The binding site on response regulator rcp1 from Pseudooceanicola marinus mixes exposed hydrophobic side chains with charges of both signs and a polar loop. A binder has to cover the greasy patches while giving the charged and hydrogen-bonding groups beside them either a partner or access to water.

Target sequence: MAEGHETPSVLLVDDSRIDVKIFERAAQSVALRARIEVASDGLEALDRLRRLQRGQDPGPRPALIVLDLNMPNMTGFELLEAMRKDETLRDHLVFVMTTSAASADVQRAYELNVAGYMTKTSDFRDFRPKLKLLNDFLAQVDLPHQSQSARV

The starting design is a 69-residue minibinder that meets the target with two helices: SILARLQARYEAVFARYERTDAAWQADPGNERLRREAVALTKESREILRQQWEQRERNAARGIPPGGAA

The two are predicted to dock like this:
């Protein structure tokens, strides 16, 4: 058995410490095969992504981004728009995970080329199947700019 | 201050959530614990909204009092 050079990372962008805790516990419960990095608002997330792209941050490039829409300073839609306009960031895979089920929000998110839109409730049990979906997704797909798994 | 009080409430809600969630994990059929965890999650989100509104008010006050004569 050979080991890879890095585990894929998920960047969770959410200003709620409880929602982050719920996400992390759900990830543990499904044995998520990724590291979770957290940004507490859209400005922090955007700055980190730009620093990573410029080689100014030694952290991992996220394999996918899980994005809440309701954040202070820079909303999730504003972050998503900024990413899609930046040619160096536009290919990041984004899943929205947010409280809004409004069809207008869903439509707008997909117009900004999100990979999925998941409505979260306040119940931990609703997070687990979503994390299972993300875990299975990461296990089954090839993503741009990711390190290879361990070779035998 | 209002922000200090809101932050203290936020920390209290988070600490209570951690205890409630741990207890619920140990007793997953307990609907009272589930409902409490759900309520704490909702309360946490409301406190964050209030902090954001208060930060916006403070910024507005800092600008007008310093700028107008």
């Amino acid at each position: 058995m050979a080991e890879g050079h890095e585990t894929p990372s998920v960047l969770l962008v959410d200003d709620s410490r409880i929602d982050v805790k719920i996400f992390e516990r759900a990830a543990q419960s499904v044995a998520l095969r990724a590291r979770i990095e957290v940004a507490s608002d859209g400005l922090e997330a955007l700055d980190r992504l730009r620093r990573l792209q410029r080689g100014q941050d030694p952290g991992p490039r996220p394999a996918l981004i899980v994005l809440d829409l309701n954040m202070p300073n820079m909303t999730g839609f504003e972050l998503l728009e900024a990413m899609r306009k930046d040619e160096t960031l536009r290919d990041h895979l984004v899943f929205v995970m947010t409280t809004s089920a409004a069809s207008a929000d869903v439509q707008r998110a997909y117009e900004l080329n999100v990979a999925g839109y998941m409505t979260k409730t306040s119940d931990f049990r609703d997070f687990r199947p979503k994390l299972k979906l993300l875990n299975d997704f990461l296990a089954q797909v090839d993503l741009p700019h990711q390190s290879q798994s361990a070779r035998v | 201050s209002i922000l200090a009080r809101l932050q203290a409430r936020y920390e209290a809600v988070f600490a209570r959530y951690e205890r409630t969630d741990a207890a619920w994990q140990a007793d997953p059929g307990n609907e009272r614990l589930r409902r409490e965890a759900v309520a704490l999650t909702k309360e946490s989100r409301e406190i964050l909204r209030q902090q954001w509104e208060q930060r916006e008010r403070n910024a507005a006050r800092g600008i007008p009092p310093g700028g107008a004569a």

Target and binder are modeled together, so every structure and binding outcome here is a prediction rather than a measurement. Each candidate carries mutations made to the best binder so far, the incumbent, and is compared with it.

The first candidate is F14→I + K42→W. On binder helix 1, F14 lies against target R17, I18 and K21, while K42 on helix 2 rests on target S122. The pair is predicted to be neutral and is not kept. I14 retains target R17 and I18 but loses K21, and W42 adds a hydrogen bond to target S122. Either both changes matter little or they offset each other.

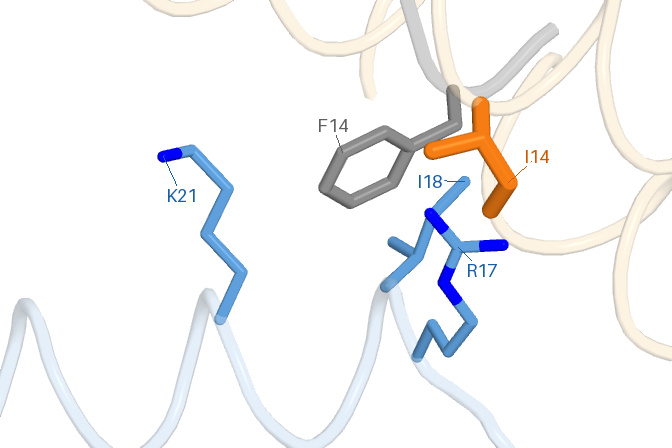
F14→I beside target R17, I18 and K21, with the old side chain in gray, the new one in orange and target residues in blue. Each close-up shows one of several predicted models, with close polar atoms joined by dashes; the text counts only contacts that most of the models share.

Q25→N shortens a helix 1 amide that only grazes target R25. Predicted affinity is essentially unchanged, and the incumbent stays. N25 forms a hydrogen bond to that arginine, which may gain little over the bonds both groups could make with water.

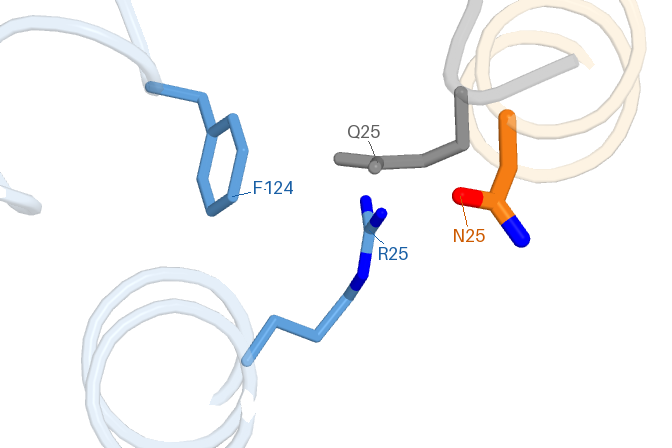
Q25→N with target R25 and F124.

F14→M puts a flexible chain in place of the ring that touches target R17, I18 and K21. By the model, this candidate is about as likely to bind as the incumbent, and it is set aside. Like isoleucine, methionine keeps only target R17 and I18, suggesting that the ring and its reach to target K21 are dispensable.

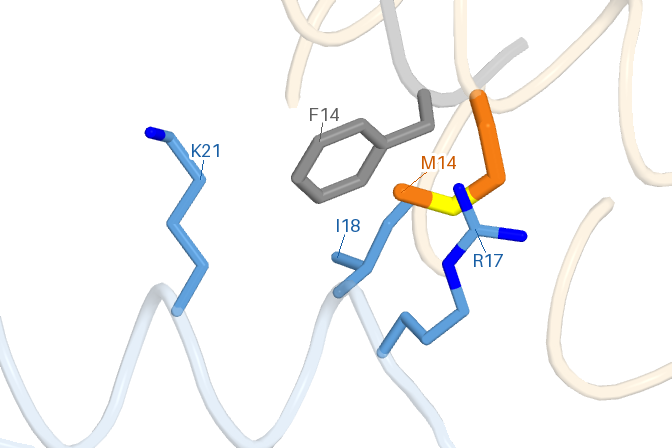
F14→M with target R17, I18 and K21.

R34→A + R45→P replaces two arginines on helix 2. R34 forms a salt bridge with target D123 and lies against the like-charged R125. Binder R45 pairs with target D19, touches T99, sits near K120, and hydrogen-bonds to S122 and the T121 backbone. Predicted affinity decreases sharply, and the pair is dropped. A34 merely brushes target R125, and P45 holds no lasting contact. Both salt bridges are gone and proline may also distort the helix, but these costs cannot be separated here.

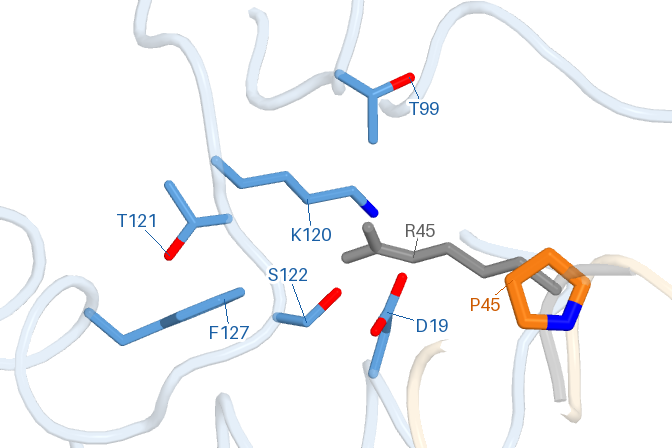
R45→P with target D19, T99, K120, T121, S122 and F127.

F14→E brings an acid to the position where phenylalanine meets target R17, I18 and K21. The mutation is computed to be unfavorable and is not adopted. E14 still touches target R17 and I18 and forms a salt bridge with the arginine, but binder E11 loses its own bridge to it. The likely result is one ion pair traded for another, with a charge left beside a hydrophobic patch.

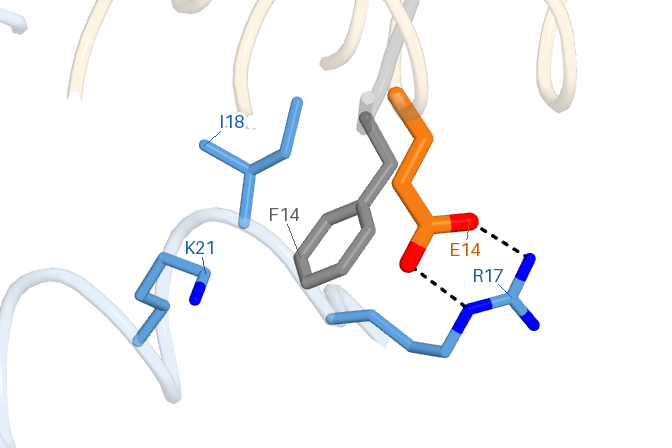
F14→E with target R17, I18 and K21.

R45→V changes only the arginine that links target D19 to the loop residues T99, T121 and S122. This candidate is far less likely to bind, by the model, so R45 stays. No reliable placement of the binder emerges, leaving no new contacts to interpret. A short hydrocarbon side chain presumably cannot replace the reach, charge and hydrogen bonding of arginine.

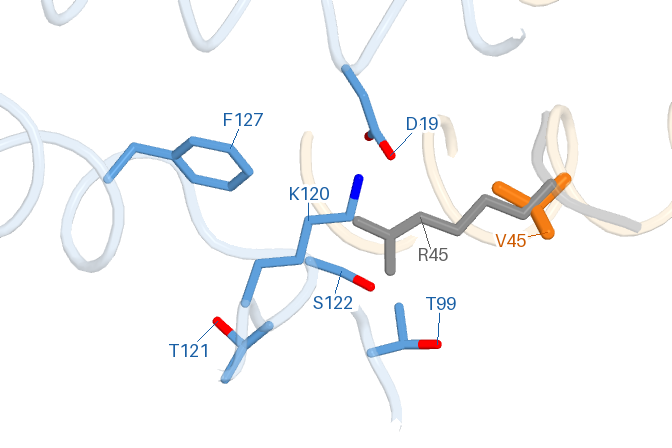
R45→V, laid onto the earlier design's pose, with target D19, T99, K120, T121, S122 and F127.

In Y17→T + R55→M, the binder's tyrosine covers target I18, while its arginine has no persistent target contact. The combination is predicted to be strongly deleterious and is discarded. The model cannot settle on a bound arrangement. Lost cover over target I18 is a plausible cause, although neither mutation is tested alone.

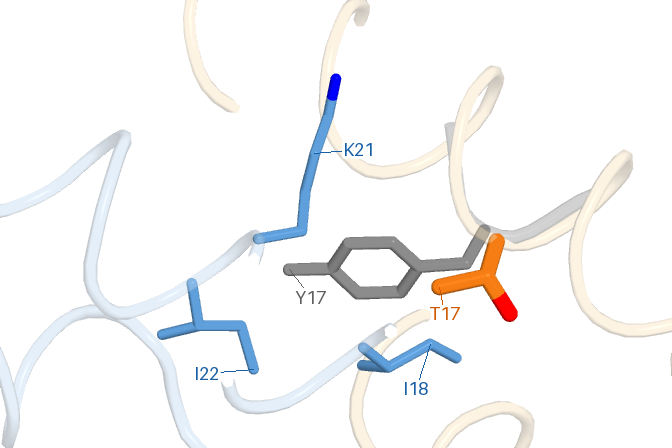
Y17→T, laid onto the earlier design's pose, with target I18, K21 and I22.

V38→S + W52→L alters two helix 2 residues: V38 sits against target S122 and D123, and W52 against target P72 and N73. Predicted affinity increases, and this candidate becomes the incumbent. S38 hydrogen-bonds to both the side chain and the backbone of target S122, while binder R45 gives up its bond to that serine. L52 has no stable contact. A hydroxyl probably suits this polar loop better than valine does, but the gain belongs to the pair.

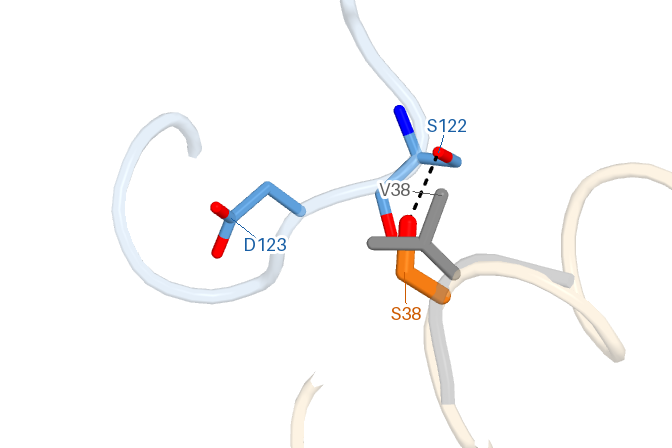
V38→S with target S122 and D123.

E18→S + K42→R replaces the glutamate that forms a salt bridge with target K21 and the lysine resting on target S122. The candidate is level with the incumbent by the score, and neither mutation is carried forward. S18 hardly reaches target K21, R42 hydrogen-bonds to target S122, and binder R45 loses its packing against target K120. The salt bridge may be worth little, or the new bond may compensate for it.

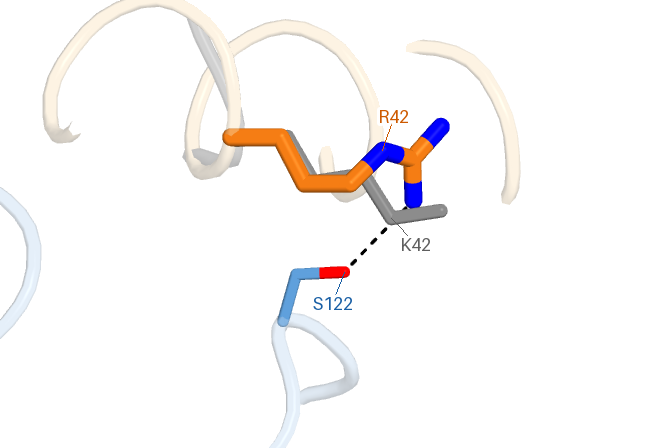
K42→R with target S122.

F14→V places a small branched side chain where the ring spans target R17, I18 and K21. The mutation is predicted to be beneficial and joins S38 and L52 in the incumbent. V14 touches only target I18, and binder Y10 no longer packs against target R17. A compact nonpolar group appears sufficient, but the contacts do not explain why valine gains where methionine and isoleucine, tried in the starting design, do not.

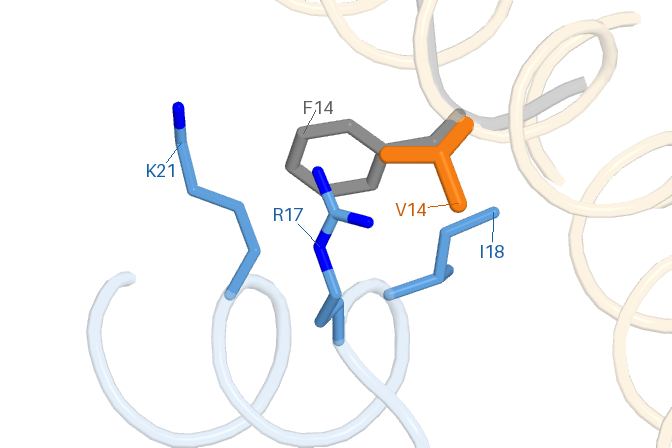
F14→V with target R17, I18 and K21.

S44→Y + R45→T changes neighbors on helix 2. S44 skims target S16 and I18, while R45 engages target D19, T99, K120 and the T121 backbone. The pair is computed to be highly unfavorable and is rejected, with no dependable model of the complex. This fits the other replacements of R45, though the bulky tyrosine could also contribute.

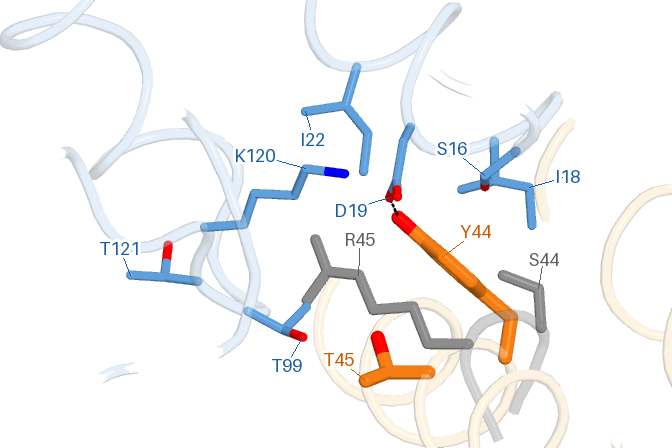
S44→Y + R45→T with target S16, I18, D19, I22, T99, K120 and T121.

K42→Y swaps the lysine lying on target S122 for an aromatic residue. Predicted affinity holds about steady, and the incumbent is retained. Y42 makes only glancing contact with that serine, binder S38 gains a backbone hydrogen bond to it, and binder Y17 loses a contact with target K21. Together with the tryptophan and arginine candidates, this suggests that position 42 is permissive.

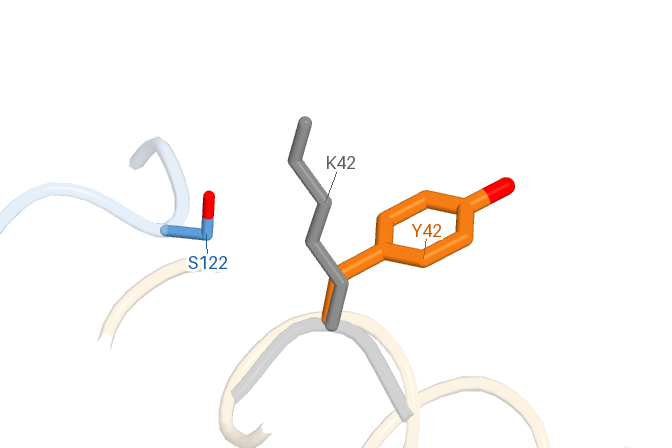
K42→Y with target S122.

S44→Y now comes alone, enlarging the serine that lightly touches target S16 and I18. It is far inferior by the score and is not kept. Y44 lies against target I18 and D19 and hydrogen-bonds to the aspartate's side chain and backbone. However, binder T41 loses target I18, and binder L48 loses target S16. The ring probably wedges into a tight space, costing its neighbors more than its own bonds repay.

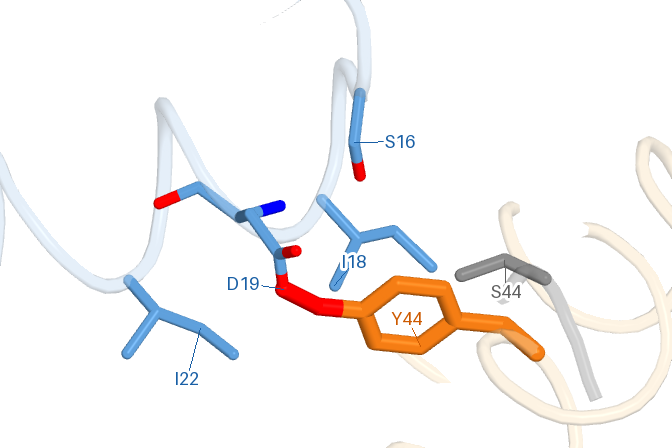
S44→Y with target S16, I18, D19 and I22.

T41→Y enlarges a helix 2 residue nestled among target I18, I22 and S122. The model makes this candidate less likely to bind, so T41 remains. Y41 touches target I18, D19, I22 and F124 and hydrogen-bonds to D19, and binder A37 gains contact with target F124. Meanwhile, binder R34 loses its salt bridge to target D123 and its packing on R125, and binder Y17 loses target K21. The added bulk seems to shift how the helices sit.

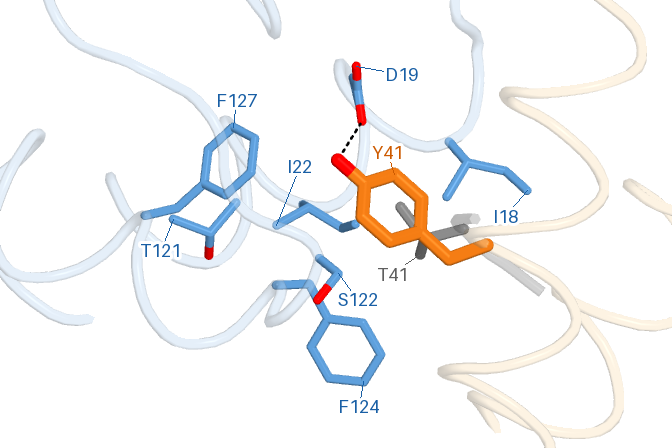
T41→Y with target I18, D19, I22, T121, S122, F124 and F127.

W24→F + L52→R acts on opposite ends of the interface. W24 meets target F124, and L52 touches target P72 in the current incumbent. The pair is computed to be favorable and becomes the new incumbent. F24 keeps target F124, which binder R34 and A37 now also reach, and R52 lies along target N70, M71 and P72. Contact with target I22 passes from binder T41 to Y17. The smaller ring may let the helices close around target F124, and arginine may follow the loop better, but neither effect is isolated.

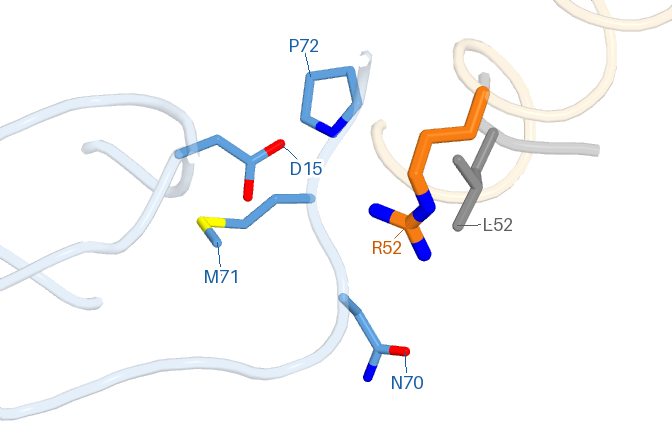
L52→R with target D15, N70, M71 and P72.

E11→N removes the charge from a helix 1 residue that forms a salt bridge with target R17. The mutation is predicted to be neutral, and E11 is retained. N11 hydrogen-bonds to the same arginine, so an uncharged polar partner appears to serve about equally well.

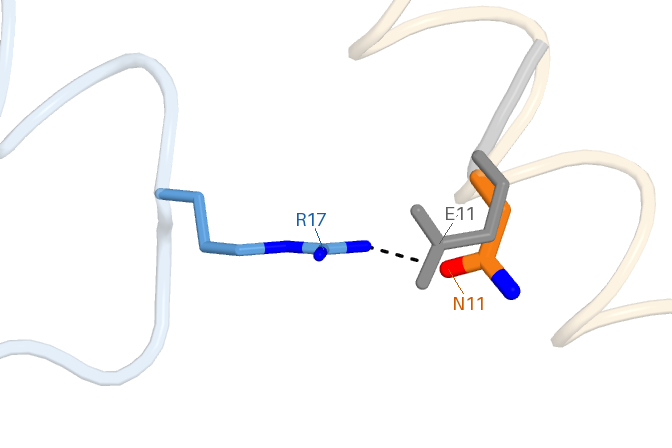
E11→N with target R17.

The best design overall carries F14→V + W24→F + V38→S + W52→R, with position 52 reached by way of leucine. By the model, it is far more likely to bind than the starting design, and its interface is predicted with confidence.

Final sequence: SILARLQARYEAVVARYERTDAAFQADPGNERLRREASALTKESREILRQQREQRERNAARGIPPGGAA

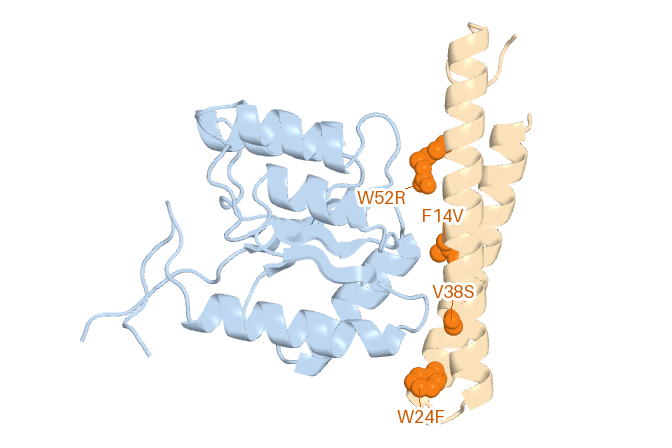
The whole final complex, with the target in pale blue, the binder in pale orange and side chains that differ from the start as orange spheres.

For this target, the predictions favor a close-fitting nonpolar center bordered by polar partners. Binder V14, Y17, T41 and S44 surround target I18, with a compact hydrophobe preferred at 14, small residues at 41 and 44, and probably an aromatic ring at 17. Arginine at 45 is the clearest requirement, pairing with target D19 and bonding to the T121 backbone. Also favored, though only as parts of paired mutations, are serine at 38 for target S122, phenylalanine at 24 for target F124, and arginine at 52 for the target loop from N70 to P72. Binder D21 and R34 supply modeled salt bridges to target R25 and D123, whose separate value is untested, while positions 11, 18, 25 and 42 appear tolerant.

The predictions argue against replacing R45, placing an acid at 14, or crowding 41 or 44 with a large ring. A new hydrogen bond or salt bridge is no assurance of higher predicted affinity, particularly when other binder residues lose their contacts to make room for it.